Q: What is the target, and where does the binder sit?

A: It is a UrcA family protein from Rhizorhapis, possibly just one domain of it. The site comprises a helix, nearby strands and adjoining loops. All structures and outcomes here are predicted by a model, and none is measured.

Q: The target sequence is: MRARNGFAKTMLAAAGLILTSAPALASDRSVEVRYEDLDLSSDSGASTLQQRVKRAVQKVCGRADIRNITEMQDMQRCRNEASARSSRDVALAMESARNGERLASLTVEK

The starting nanobody, numbered sequentially along its chain, is: QVQLVESGGGLAKPGGSLRLSCVATGTRVRIPITGWYRQAPGKDRELVAEIFADGSTNYADSVKGRFTISRDDAKNAVYLQMSDLKSEDTAVYYCNILRARARGGRLYSEDYWGQGTRVTVSS

The first mutant combines I31V, A53P, A102K and D111A. What happens?

A: Binder I31 in CDR1 and D111 in CDR3 have no stable contacts, A53 in CDR2 grazes target E95, and A102 in CDR3 rests on target L103. The mutant ranks higher and becomes the template, the design that further mutations build on. P53 packs against target E95, V31 brushes target L92 and E95, and K102 stays on target L103. Binder L98 gains packing on target L92, and binder S109 a hydrogen bond to target D89. The helix may fit more snugly, but no single mutation can take the credit.

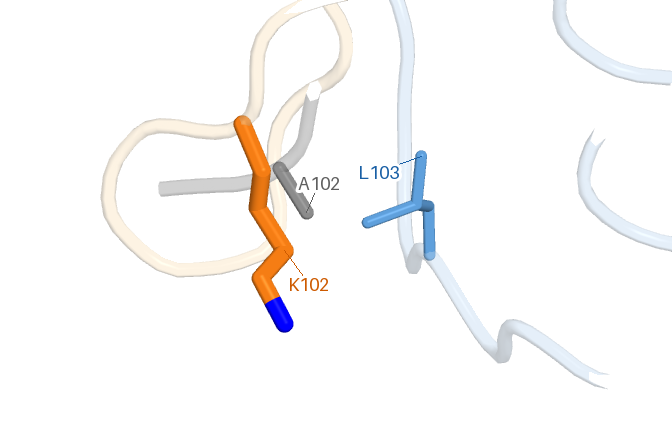
A102K beside target L103, with the old side chain gray, the new one orange and target residues blue. Only one of the repeated predictions is pictured each time, with dashes for its possible hydrogen bonds; the text counts only contacts that most of the models share.

Q: What about P53G?

A: The proline leans on target E95. Computed binding drops sharply. Glycine makes no lasting contact, and the new contacts of binder L98 and S109 disappear. Having no side chain probably costs packing and loosens CDR2.

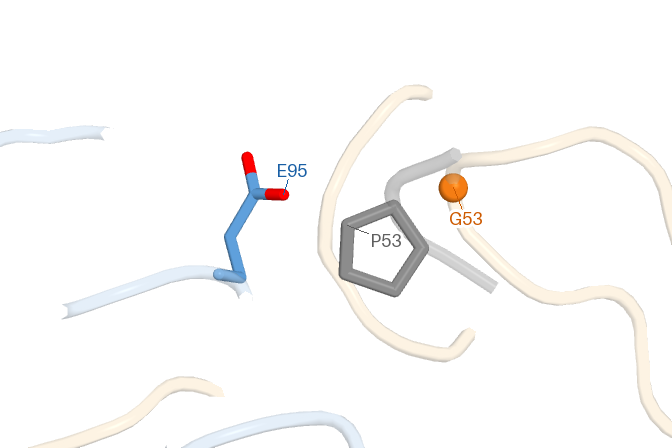
P53G near target E95.

Q: And R106E with S109L?

A: In CDR3, R106 forms a salt bridge with target E32, and S109 hydrogen-bonds to target D89. This mutant ranks far lower, with no reliable placement on the target. Glutamate could repel E32, and leucine cannot hydrogen-bond through its side chain, so either may be responsible.

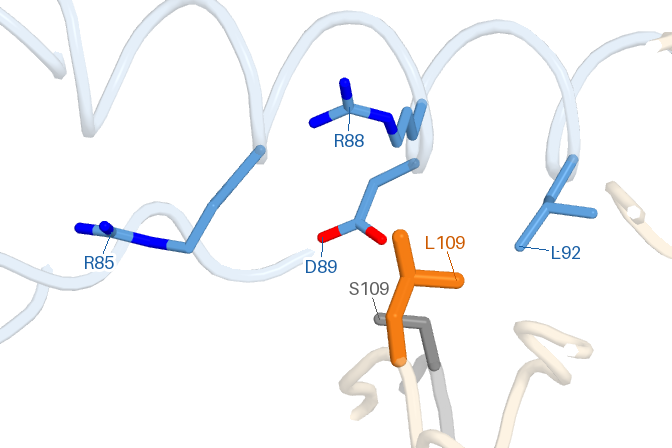
S109L, overlaid on the template's pose, with target R85, R88, D89 and L92.

Q: How does F52Y fare?

A: F52 in CDR2 lies against target A91. The ranking is about the same, so the template stays. Tyrosine covers A91 too, suggesting that the ring does the work and the hydroxyl adds little.

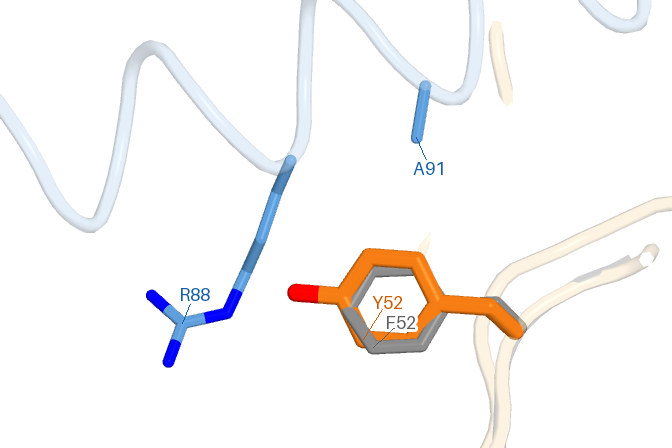
F52Y with target R88 and A91.

Q: What does R106N do?

A: It removes the arginine that pairs with and packs against target E32. Computed binding holds steady, and the template keeps arginine. Asparagine hydrogen-bonds to target S105 and T107 instead, which may make up for the salt bridge.

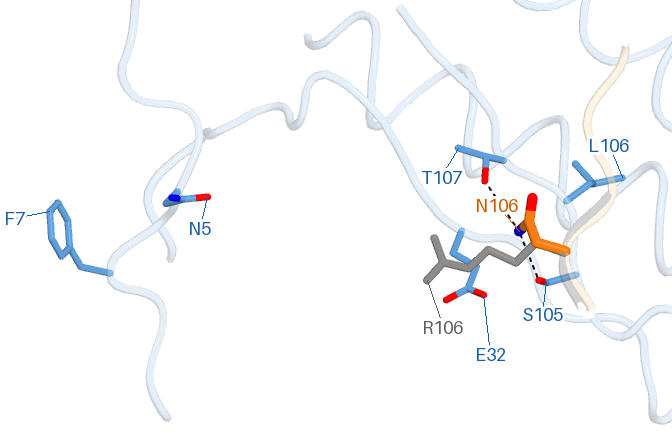
R106N with target E32, S105, L106 and T107.

Q: What about R28I and P32A together?

A: Both lie in CDR1, where R28 has no persistent contact and P32 only skims target L92. The mutant ranks higher, and both mutations enter the template. I28 and A32 touch no more than their predecessors, while binder L107 gains packing on target L106 and binder G105 loses a backbone hydrogen bond to target S105. These contacts offer no clear explanation, though the loop's shape may be involved.

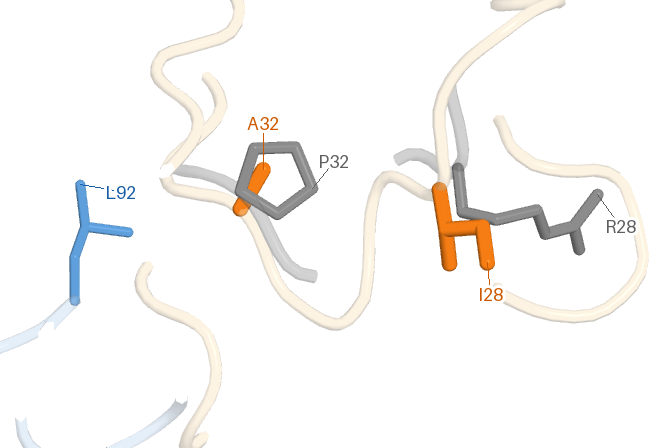
P32A and R28I, with target L92.

Q: How do F52Q, L98I, G105P and L107F combine?

A: Binder F52 covers target A91. In CDR3, L98 packs on target R88 and L92, and G105 makes a backbone hydrogen bond to target A104. Binder L107 nestles among target D89, L92, A93, L103 and L106, its backbone bonded to target S105. Computed binding goes down steeply. The backbone bonds survive, but Q52 and I98 hardly reach their partners, and F107 misses target A93. Poorer packing along the helix is a plausible cause.

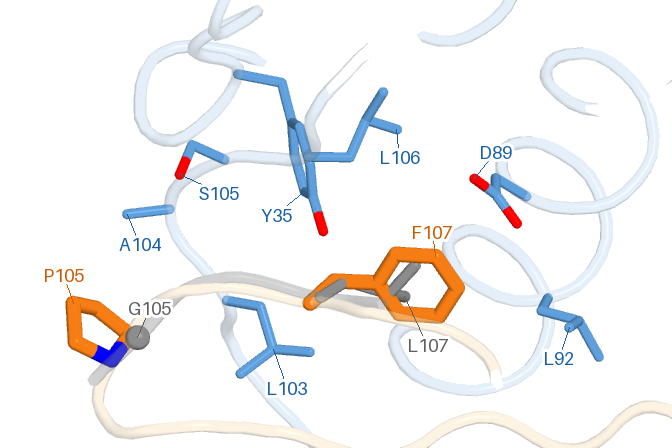
L107F and G105P with target D89, L92, L103, A104, S105 and L106.

Q: What about L107K alone?

A: The leucine fills that largely hydrophobic patch between the target's helix and strand. The mutant ranks much lower. The binder adopts a different pose, leaving K107 with just a backbone hydrogen bond to target T107. The patch probably cannot accommodate a charge.

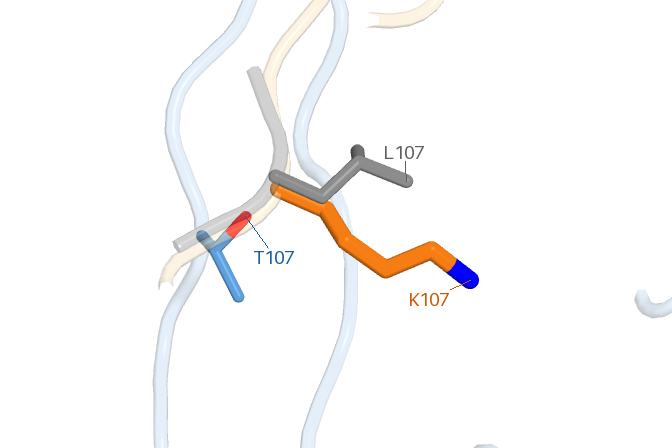
L107K near target T107, with the old binder overlaid on the new pose.

Q: And E50Q with L98F?

A: E50 in CDR2 forms a salt bridge with target R88, and binder L98 presses on target R88 and L92. Computed binding falls a long way, and no dependable pose emerges. Losing the charge or crowding the helix with a ring could each explain it.

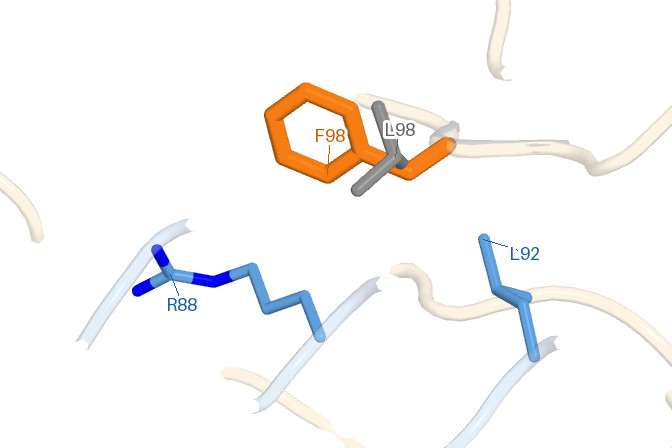
L98F, overlaid on the template's pose, with target R88 and L92.

Q: What happens with G105R?

A: The glycine offers only its backbone bond to target A104. Computed binding goes up, and this mutant is the new template. R105 forms a salt bridge with target E36, packs on target A104, and pairs its backbone with target A104 and S105. It also hydrogen-bonds to the backbone of target R102, despite their like charges. Binder K102 gains a salt bridge with target E101, while binder L107 loses some packing. A firmer hold on the strand's edge likely outweighs that loss.

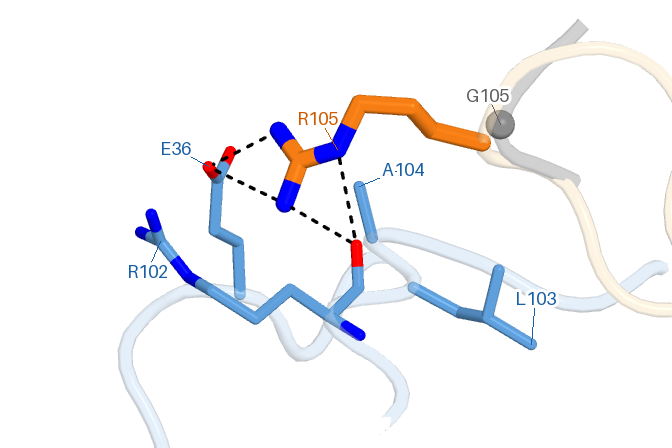
G105R with target E36, R102, L103 and A104.

Q: How does R105K compare?

A: The arginine reaches target E36 and R102 and lies along target A104 and S105. The mutant ranks level with the template, which keeps arginine. Lysine retains only the backbone pairing and the packing on A104, so the E36 salt bridge seems dispensable.

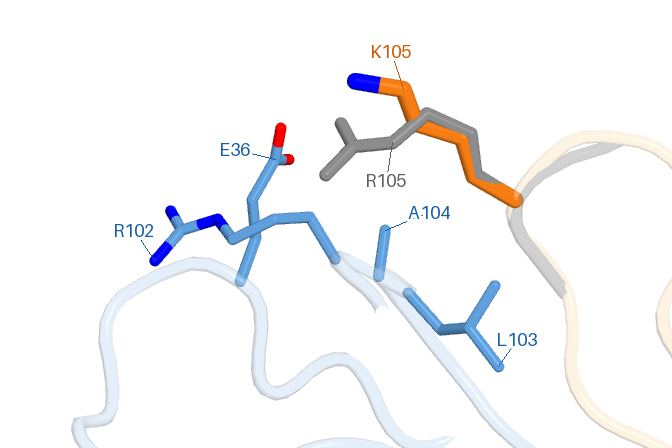
R105K with target E36, R102, L103 and A104.

Q: What about L98F, A100W, R106Y and L107W?

A: All are in CDR3. L98 packs on target R88 and L92, A100 on target L92, and L107 on target A93 and L103, while R106 pairs with target E32. The mutant ranks far below the template and has no trustworthy pose. So many large rings probably overfill the interface.

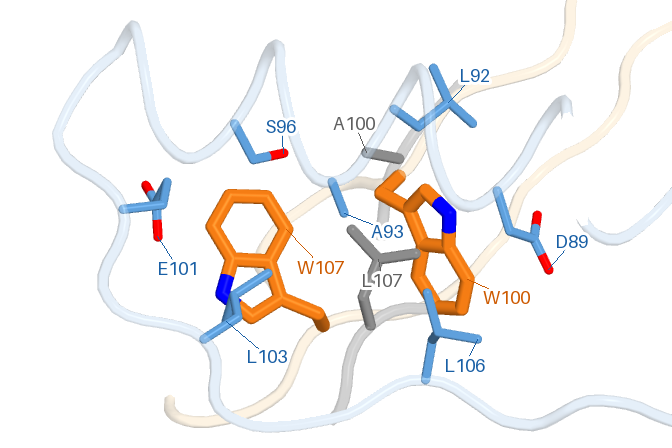
L107W and A100W, overlaid on the template's pose, with target L92, A93, S96, L103 and L106.

Q: And R30K, A32T, I33G and L107I?

A: In CDR1, R30 forms a salt bridge with target E95, A32 skims target L92, and I33 packs on target R88 and L92. Binder L107 sits on target A93 and L103. Computed binding goes down heavily. The pose shifts, K30 and G33 lose contact, and binder E50, F52 and P53 let go of the helix. T32 reaches target R88 and I107 packs more widely, but apparently neither compensates.

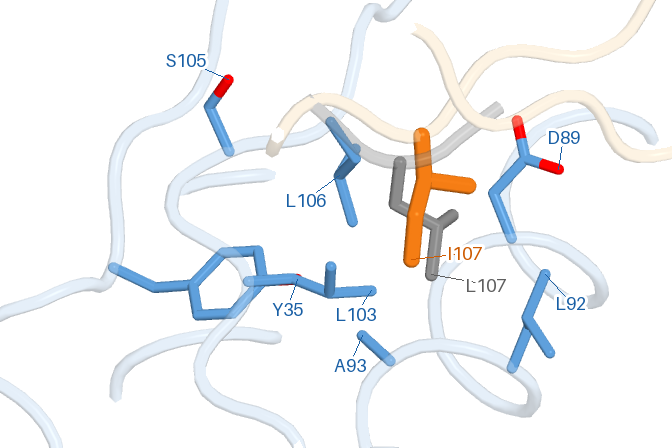
L107I with target D89, L92, A93, L103, S105 and L106.

Q: What does K102A do?

A: The lysine pairs with target E101 and rests on target L103. Computed binding is essentially unchanged, and lysine stays in the template. Alanine still packs on L103, so the salt bridge appears to add little.

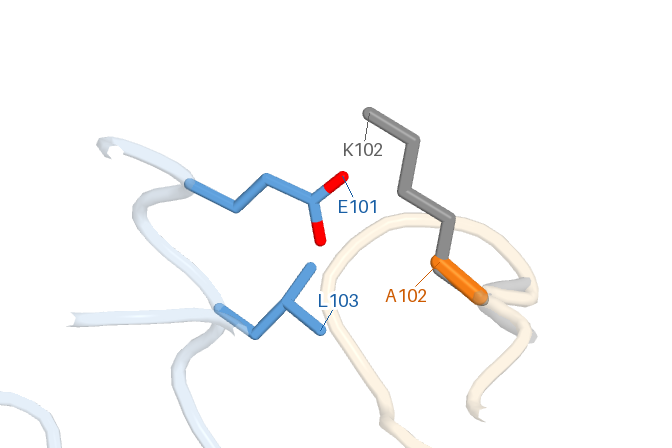
K102A with target E101 and L103.

Q: And P53A?

A: The proline packs on target E95. The ranking hardly moves, and the template keeps proline. Alanine now makes the same contact. Given the glycine result, a small side chain seems to be enough, even without proline's ring.

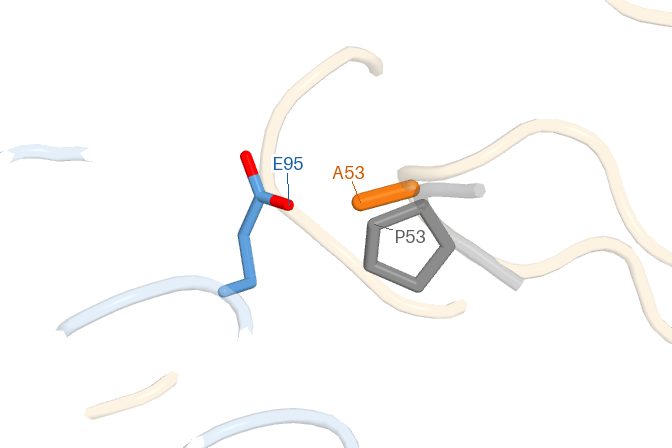
P53A beside target E95.

Q: How about K102Y with L107S?

A: Binder K102 meets target E101 and L103, and binder L107 packs on target A93 and L103. This pair ranks much lower. Y102 stays on target L103 and hydrogen-bonds to target S96, while S107 trades its packing for hydrogen bonds to target Y35 and the S105 backbone. Losing the leucine is the likelier cause, judging by L107K, though it is not isolated here.

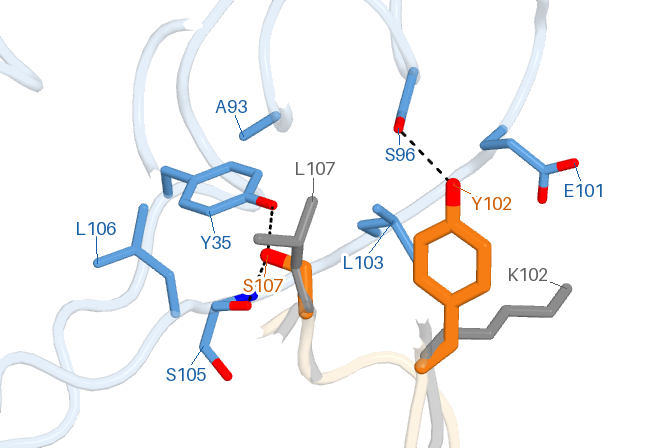
L107S and K102Y with target Y35, A93, S96, E101, L103 and S105.

Q: What about P53L and R105I?

A: Binder P53 touches target E95, and binder R105 engages target E36, R102, A104 and S105. Computed binding goes down. L53 still packs on E95, but binder R30 loses its salt bridge there. I105 keeps the same contacts that sufficed for lysine. Leucine may crowd E95, or position 105 may prefer a long, positive side chain to a branched one.

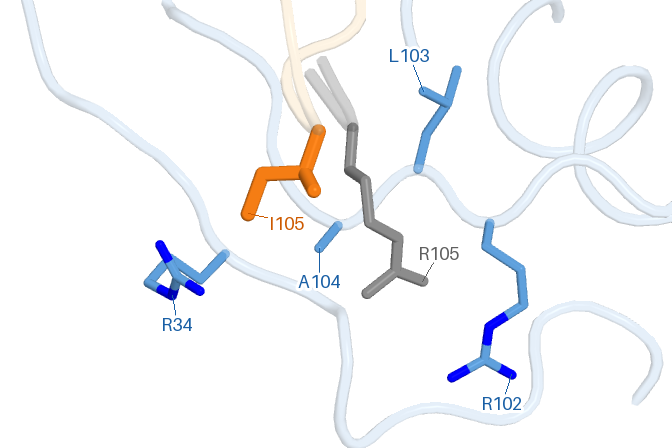
R105I with target R34, R102, L103 and A104, the old binder overlaid on the new pose.

Q: And V31F, K102A, G104V and R106Q?

A: Binder V31 now packs on target E95, K102 meets target E101 and L103, G104 grazes target L103, and R106 pairs with target E32. The mutant falls far down the ranking. F31 and A102 make only glancing contact, V104 makes none that lasts, and Q106 hydrogen-bonds to target T107. Since K102A and the similar R106N are each tolerated, suspicion falls on the added bulk at 31 or 104.

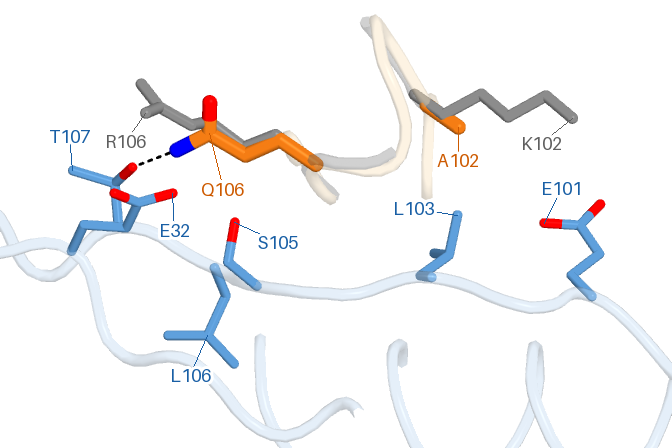
R106Q and K102A with target E32, E101, L103 and T107.

Q: What does L107K do in the current template?

A: The leucine here packs on target A93 and L103 and bonds to the backbone of target S105. Computed binding again drops sharply. The pose changes, and K107 has only a backbone hydrogen bond to target T107. Even with fewer contacts, the leucine appears to anchor CDR3.

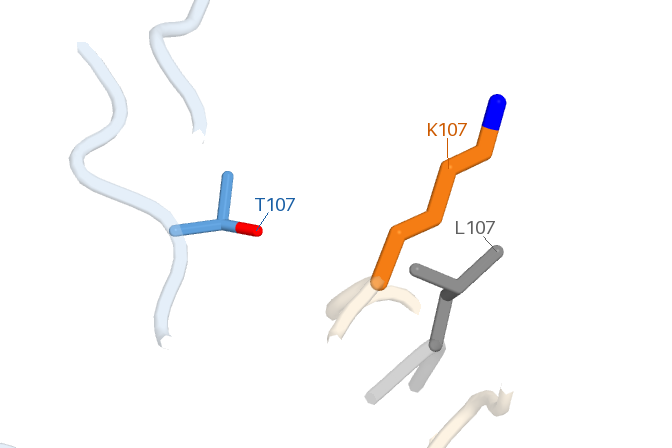
L107K near target T107, with the old binder overlaid on the new pose.

Q: Which design is best overall?

A: The template carrying R28I, I31V, P32A, A53P, A102K, G105R and D111A ranks far higher than the start, with a confidently predicted interface. Its sequence is: QVQLVESGGGLAKPGGSLRLSCVATGTIVRVAITGWYRQAPGKDRELVAEIFPDGSTNYADSVKGRFTISRDDAKNAVYLQMSDLKSEDTAVYYCNILRARKRGRRLYSEAYWGQGTRVTVSS

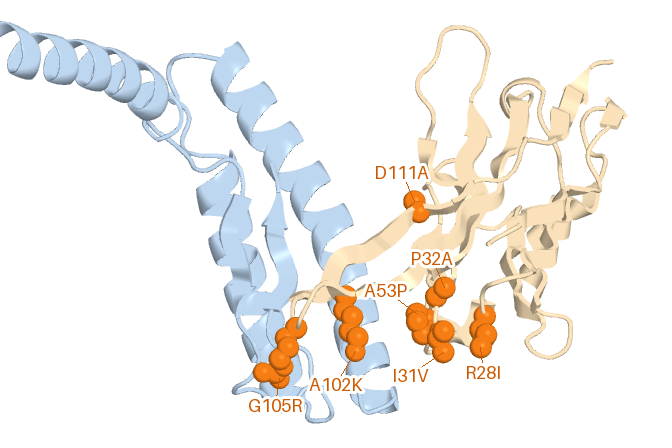
The final complex, with the target pale blue, the binder pale orange and side chains that differ from the start as orange spheres.

Q: What does this target want from a binder?

A: The predictions favor holding the helix and the strand's edge together. On the binder's CDR3, they favor leucine at 107 against target A93 and L103, and arginine or lysine at 105, with backbone pairing to target A104 and S105. Along the helix, they favor a small side chain at 53 and an aromatic ring at 52. Binder I33, L98 and A100 supply packing, while R30, E50 and S109 meet target E95, R88 and D89, though none of these is varied alone. Binder 102 tolerates alanine and 106 asparagine, so their salt bridges look optional.

The predictions most clearly disfavor lysine at 107 and glycine at 53. Combined mutants also argue against serine at 107, an acid at 106 facing target E32, and bulky rings in place of CDR3's closely fitted side chains.